# A nanobody against the bacterial NGG1p interacting factor NIF3

The starting nanobody lies side-on against its target, the bacterial NGG1p interacting factor NIF3. Its framework and CDR2 cover a helical surface, while CDR3 reaches along a neighbouring loop. All structures and binding effects here are computed, with none measured by experiment.

Target sequence: MSGSNKVKVWLTCPETHSEKLRMAIGDAGIGQIGNYSHCSFVTKGKGYFKPNNKADPHSGQKGKLEEVDEVVIEFVCEKEQIPLLKQIVEDNHPYEEVALDIFPLLNI

Starting nanobody: EVQLAESGGGLVEPGGSLRLSCAASGRTSSIRVMGWGRQAPGKQRELVATINADGKTYYVDSVKGRFTISRDNAKNTVYLQMNSLKPEDTAVYYCNARTYDALTGWEESWGQGTQVTVSS

Numbering runs sequentially along each chain and follows no antibody scheme. Binder Tyr58 rests on a largely nonpolar patch formed by target Asp27, Ala28, Leu84 and Ile88. Around it, binder Lys56 and Lys64 form salt bridges with target Asp27 and Asp91, respectively. Binder Leu47 shares a backbone hydrogen bond with target Glu80, and CDR3 residues Arg98 and Trp106 engage the target loop between Gly29 and Ser37.

Each trial modifies the template, meaning the best design so far.

## Trial 1: Y58F

Y58F is predicted to be advantageous and enters the template. The binder's ring meets target Asp27, Ala28, Leu84 and Ile88 with or without its hydroxyl. A plausible inference is that this mostly nonpolar patch offers little compensation for taking a polar group out of water.

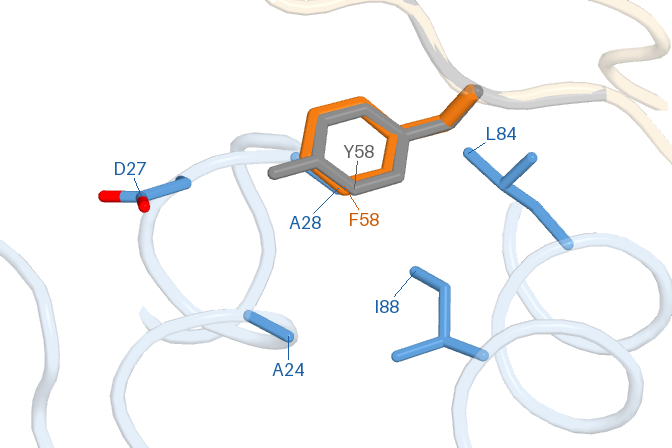
Y58F beside target Asp27, Ala28, Leu84 and Ile88, with the old side chain gray, the new one orange and target residues blue. Dashes in these pictures mark polar contacts in a single prediction; a bond that most other predictions lack is treated as absent in the text.

## Trial 2: Y59N and R98T

With Y59N and R98T, predicted binding is much weaker, and the template stands. Binder Tyr59 only grazes the target, but Arg98 hydrogen-bonds to target Gln32 and the Gly29 backbone and pairs with Glu78. The variant cannot be placed reliably. Threonine lacks arginine's reach and charge, a likely cause, although Y59N may contribute.

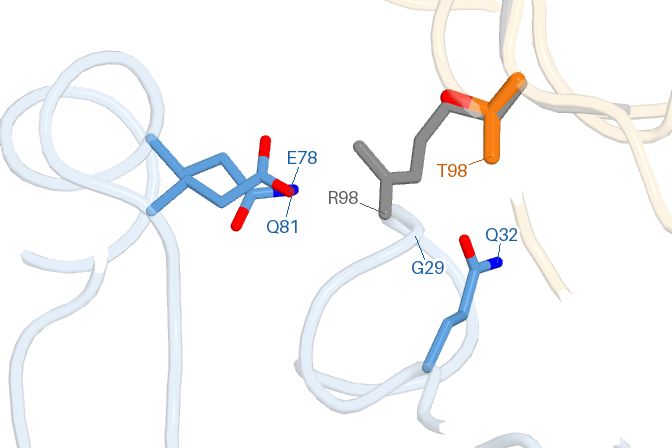
R98T laid onto the earlier pose, near target Gly29, Gln32 and Glu78.

## Trial 3: A53S and E108P

A53S with E108P makes the nanobody more likely to bind, by the model, and both are kept. Binder position 53 has no persistent contact in either form. Binder Glu108 sits near the similarly charged target Glu78, which proline merely brushes, so relief of repulsion is a reasonable explanation. Elsewhere, binder Arg45 gains a salt bridge to target Glu80, and binder Trp106 gains contact with target Asn35.

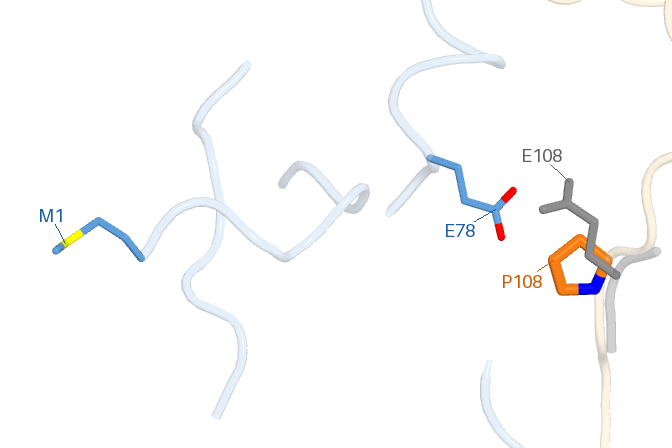
E108P with target Met1 and Glu78.

## Trial 4: F58Y and Y59F

F58Y with Y59F is predicted to be damaging, and neither is retained. Binder position 58 keeps its partners, and position 59 still skims target Leu84 and Gln87. Packing is lost between binder Lys56 and target Asp27, and between binder Arg98 and target Gln32. The result agrees with the earlier preference for Phe58, though Y59F is not tested alone.

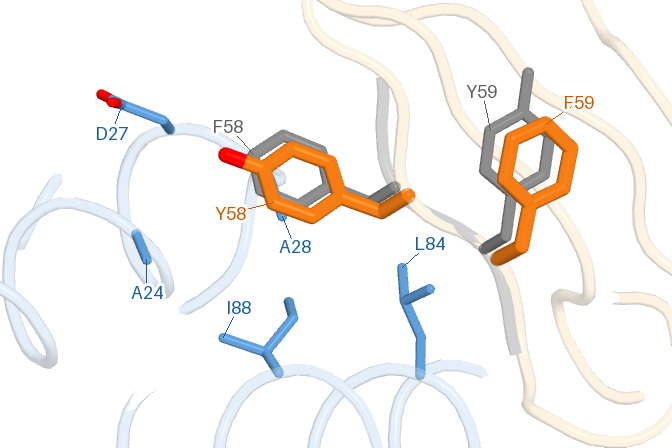
F58Y and Y59F with target Asp27, Ala28, Leu84 and Ile88.

## Trial 5: S29F, Y100H, A102E and E107Q

Together, S29F, Y100H, A102E and E107Q give stronger predicted binding, and all join the template. Where binder Tyr100 leans against target Asn35, histidine forms a hydrogen bond. Binder position 102 advances from a light touch to a backbone hydrogen bond with the same asparagine. Binder positions 29 and 107 make no lasting contact before or after. Better polar pairing with the target's Asn35 may explain the gain, but no single substitution can be credited.

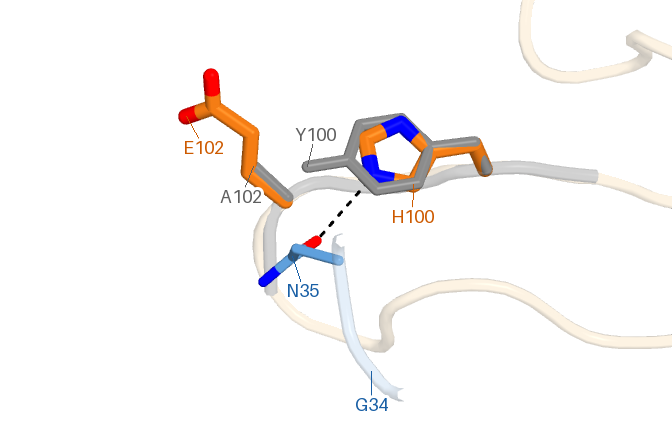
Y100H and A102E beside target Gly34 and Asn35.

## Trial 6: N52D, Y59W, R98Y and P108I

The variant carrying N52D, Y59W, R98Y and P108I is less likely to bind, by the model, and is set aside. It adopts a different pose. Binder position 52 loses its hydrogen bond to the target Asp27 backbone and, as aspartate, lies near the negative target Glu90. Binder Tyr98 leaves the loop for target Glu80, Pro83 and Leu84, while binder Trp59 and Ile108 make little or no contact. Losing the polar anchors plausibly permits the shift.

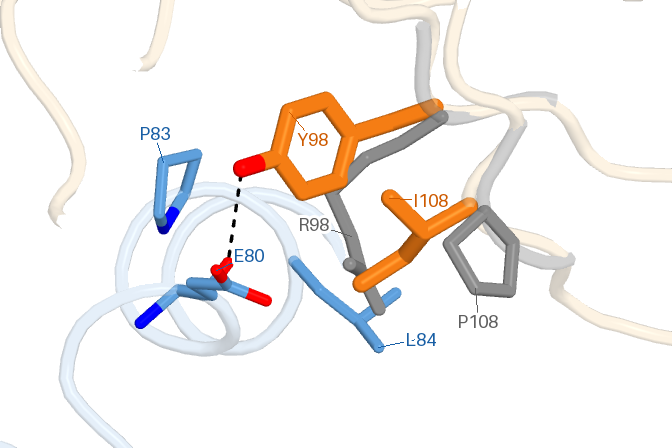
R98Y and P108I near target Glu80, Pro83 and Leu84, with the old binder laid onto the new pose.

## Trial 7: W106H and P108F

W106H with P108F is predicted to be severely damaging, so the template is unchanged. Binder Trp106 lies across target Gln32, Asn35, Tyr36 and Ser37 and hydrogen-bonds to the backbones of Gly34 and Tyr36. The variant has no dependable placement. Histidine probably cannot cover the same surface, although added bulk at binder position 108 may also matter.

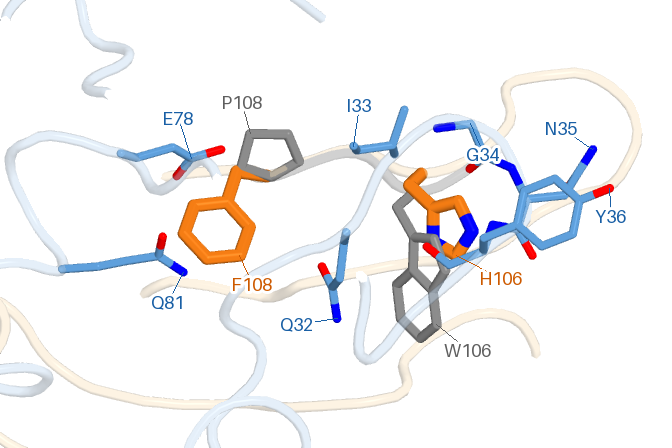
W106H and P108F laid onto the earlier pose, with target Gln32 through Tyr36, Glu78 and Gln81.

## Trial 8: F58L

F58L weakens predicted binding and is not kept. Leucine retains target Leu84 and Ile88 but loses Asp27 and Ala28. Binder Asn52 and Lys56 also lose their polar links to target Asp27, although binder Leu47 gains contact with target Leu84. Hydrophobicity alone seems insufficient: the broader ring apparently spans the patch and supports its neighbours.

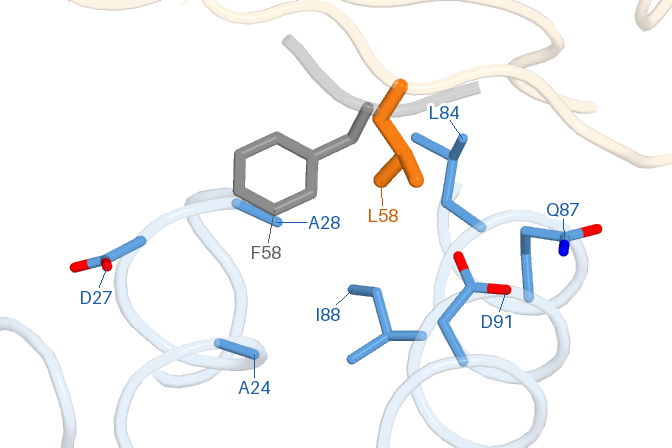
F58L among target Asp27, Ala28, Leu84 and Ile88.

## Trial 9: V33I, N52R, F58M and R98K

Combining V33I, N52R, F58M and R98K makes binding far less likely, by the model, and the template stays. Binder Val33 is marginal to the interface, but Asn52, Phe58 and Arg98 supply hydrogen bonds, aromatic packing and a salt bridge between them. Replacing them together may remove too much support. No trustworthy pose emerges to show which change matters most.

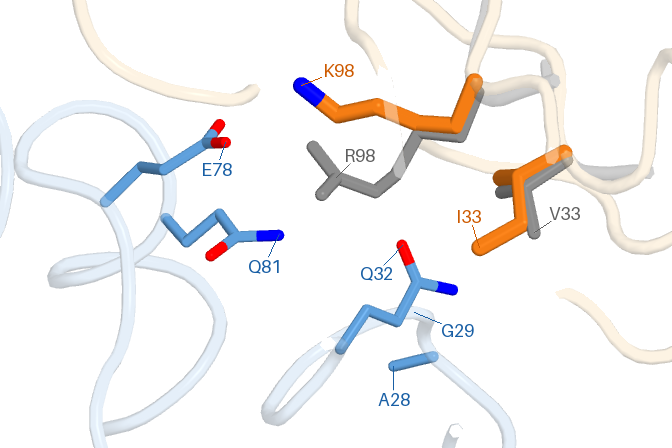
R98K and V33I laid onto the earlier pose, near target Ala28, Gly29, Gln32 and Glu78.

## Trial 10: F58Y and R98K

F58Y and R98K leave predicted binding much weaker and are discarded. Binder Tyr58 keeps target Asp27 and Ala28 but loses Leu84 and Ile88. Binder Lys98 preserves the bonds to target Gln32 and Glu78, yet gives up arginine's packing and its bond to target Gly29. Binder Trp106 also loses its hydrogen bond to target Tyr36. This suggests that charge alone cannot replace arginine's flat, branched hydrogen-bonding group.

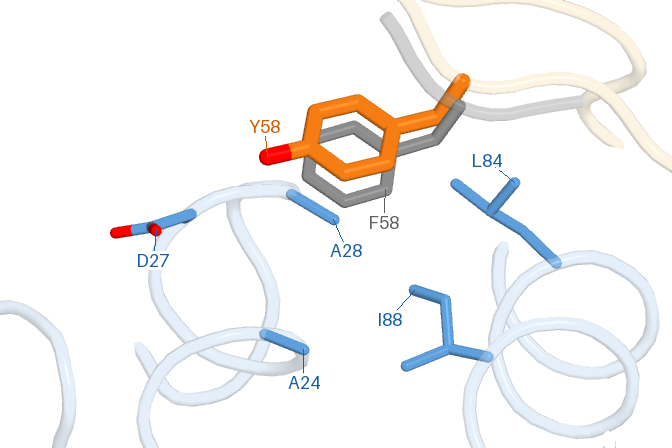
F58Y with target Ala24, Asp27, Ala28, Leu84 and Ile88.

## Trial 11: E102H

E102H is predicted to be damaging, so glutamate remains. The hydrogen bond to target Asn35 survives, as it uses the binder's backbone. Binder Arg98 loses its packing against target Gln32, but the local contacts do not explain the preference for glutamate.

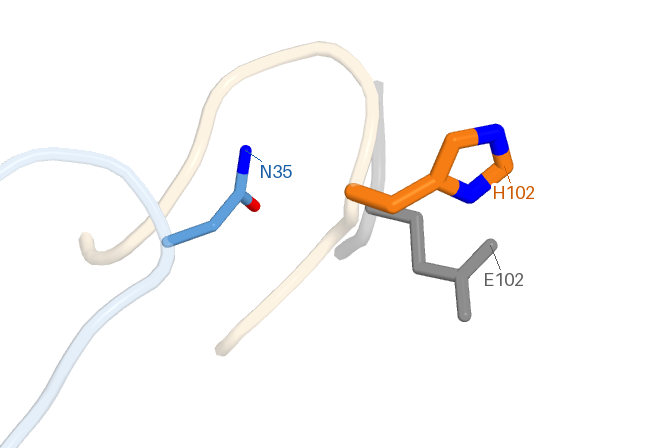
E102H beside target Asn35.

## Trial 12: F58L and P108F

With F58L and P108F, the nanobody is far less likely to bind, by the model, and the template holds. Leucine again loses target Asp27 and Ala28, along with the polar links from binder Asn52 and Lys56. Binder Phe108 gains contact with target Glu78 and Gln81, while binder Arg98 loses packing against target Gly29. The decline exceeds that of F58L alone, suggesting that a large nonpolar ring suits this polar spot poorly despite the added contact.

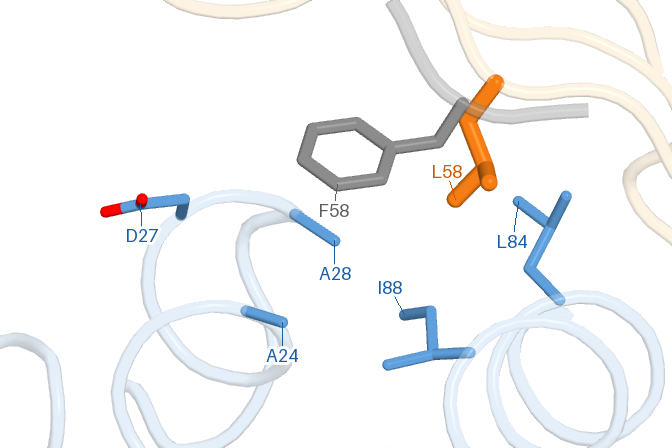
F58L with target Ala24, Asp27, Ala28, Leu84 and Ile88.

## Trial 13: T50L and Y59W

T50L with Y59W gives weaker predicted binding, and both are dropped. Binder Leu50 adds target Ala28 to threonine's contact with Leu84, while binder Trp59 remains peripheral. However, binder Lys64 loses target Gln87 and its salt bridge to Asp91, and binder Arg98 loses packing against target Gln32. The larger side chains may disturb the surrounding fit.

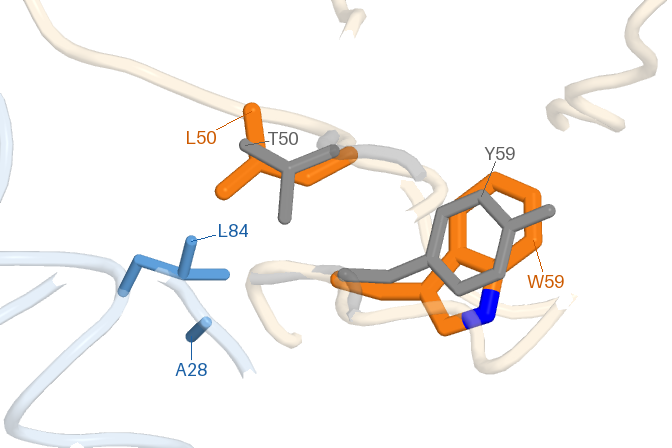
T50L and Y59W with target Ala28 and Leu84.

## Trial 14: F58Y and H100Y

Restoring two tyrosines through F58Y and H100Y is predicted to be damaging, and neither is adopted. This time binder Tyr58 keeps target Leu84 and Ile88 but loses Asp27 and Ala28. Binder Tyr100 rests against target Asn35 without histidine's hydrogen bond. Either loss could account for the result.

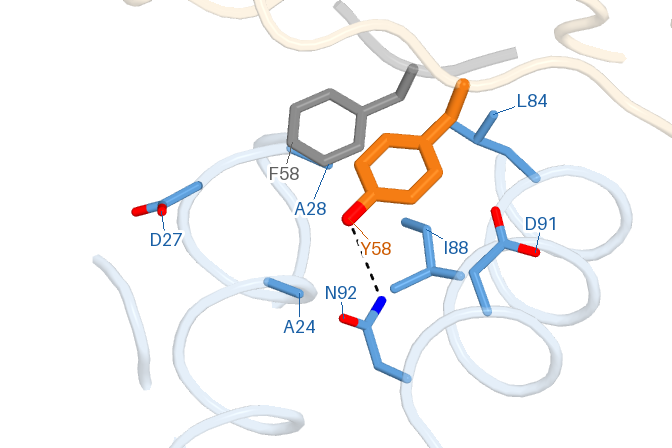
F58Y near target Asp27, Ala28, Leu84, Ile88 and Asp91.

## Trial 15: S53A and P108S

S53A and P108S are predicted to be tolerated, with essentially no change, so the template is retained. Binder position 53 still lacks a regular partner, and Ser108, like proline, only brushes target Glu78. The gain in trial 3 therefore probably reflects removal of a negative charge more than any special property of proline.

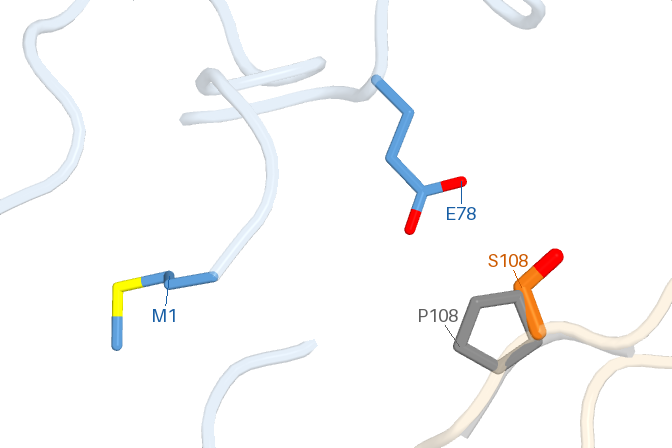
P108S with target Met1 and Glu78.

## Trial 16: D101R

D101R makes predicted binding much weaker and is rejected. Binder Asp101 has only a glancing contact with target Asn35, yet the variant cannot be positioned with confidence. Direct contacts do not explain this. The aspartate may help shape CDR3, or arginine's size and opposite charge may be hard to accommodate.

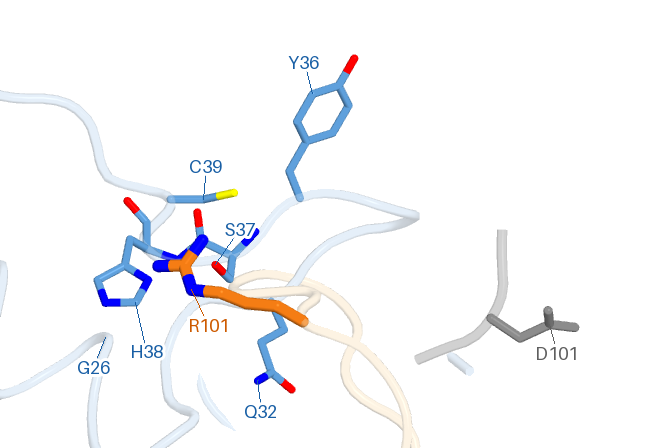
D101R laid onto the earlier pose, near target Gln32, Tyr36, Ser37 and His38.

## Trial 17: V33I, K56N, F58Y and E102A

The set V33I, K56N, F58Y and E102A is predicted to be strongly damaging and is not carried forward. Neutral, shorter Asn56 in the binder loses lysine's packing and salt bridge with target Asp27. Binder Ile33 makes only faint contacts, while Tyr58 and Ala102 keep their predecessors' partners. Binder Arg98 loses packing against target Gly29, and binder Trp106 its bond to target Tyr36. The missing salt bridge is a plausible contributor among several.

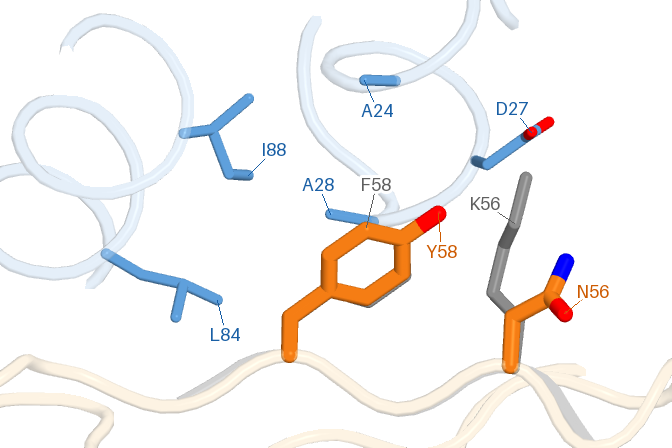
F58Y and K56N with target Asp27, Ala28, Leu84 and Ile88.

## The final design and what NIF3 favors

The best design is the template established in trial 5, carrying S29F, A53S, Y58F, Y100H, A102E, E107Q and E108P. Its predicted binding is much stronger than that of the starting nanobody, with moderate confidence in the modelled interface.

Final nanobody: EVQLAESGGGLVEPGGSLRLSCAASGRTFSIRVMGWGRQAPGKQRELVATINSDGKTFYVDSVKGRFTISRDNAKNTVYLQMNSLKPEDTAVYYCNARTHDELTGWQPSWGQGTQVTVSS

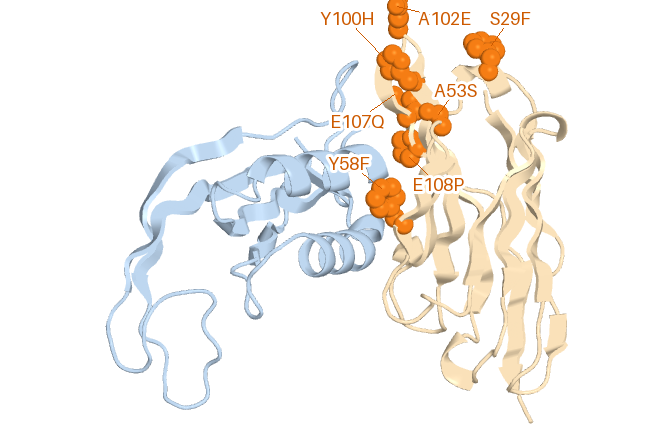
The final complex, with the target pale blue, the binder pale orange and side chains that differ from the start as orange spheres.

On the target's helical surface, the predictions favor phenylalanine at binder position 58, bordered by a hydrogen-bonding Asn52 and by Lys56 and Lys64 facing target carboxylates. Framework Arg45, Leu47 and Trp110 gather around target Glu80, though their replacement is untested. Along the target loop, the favored binder residues are arginine at 98, a broad tryptophan at 106, and the combination of His100, Asp101 and Glu102 near target Asn35. Binder position 108 fares best with a small, uncharged residue beside target Glu78.

The predictions disfavor tyrosine or leucine at binder position 58, arginine at 101, histidine at 102, and an acidic or bulky side chain at 108. Combined substitutions also caution against enlarging binder positions 50 and 59 or replacing Asn52, Lys56, Arg98 or Trp106.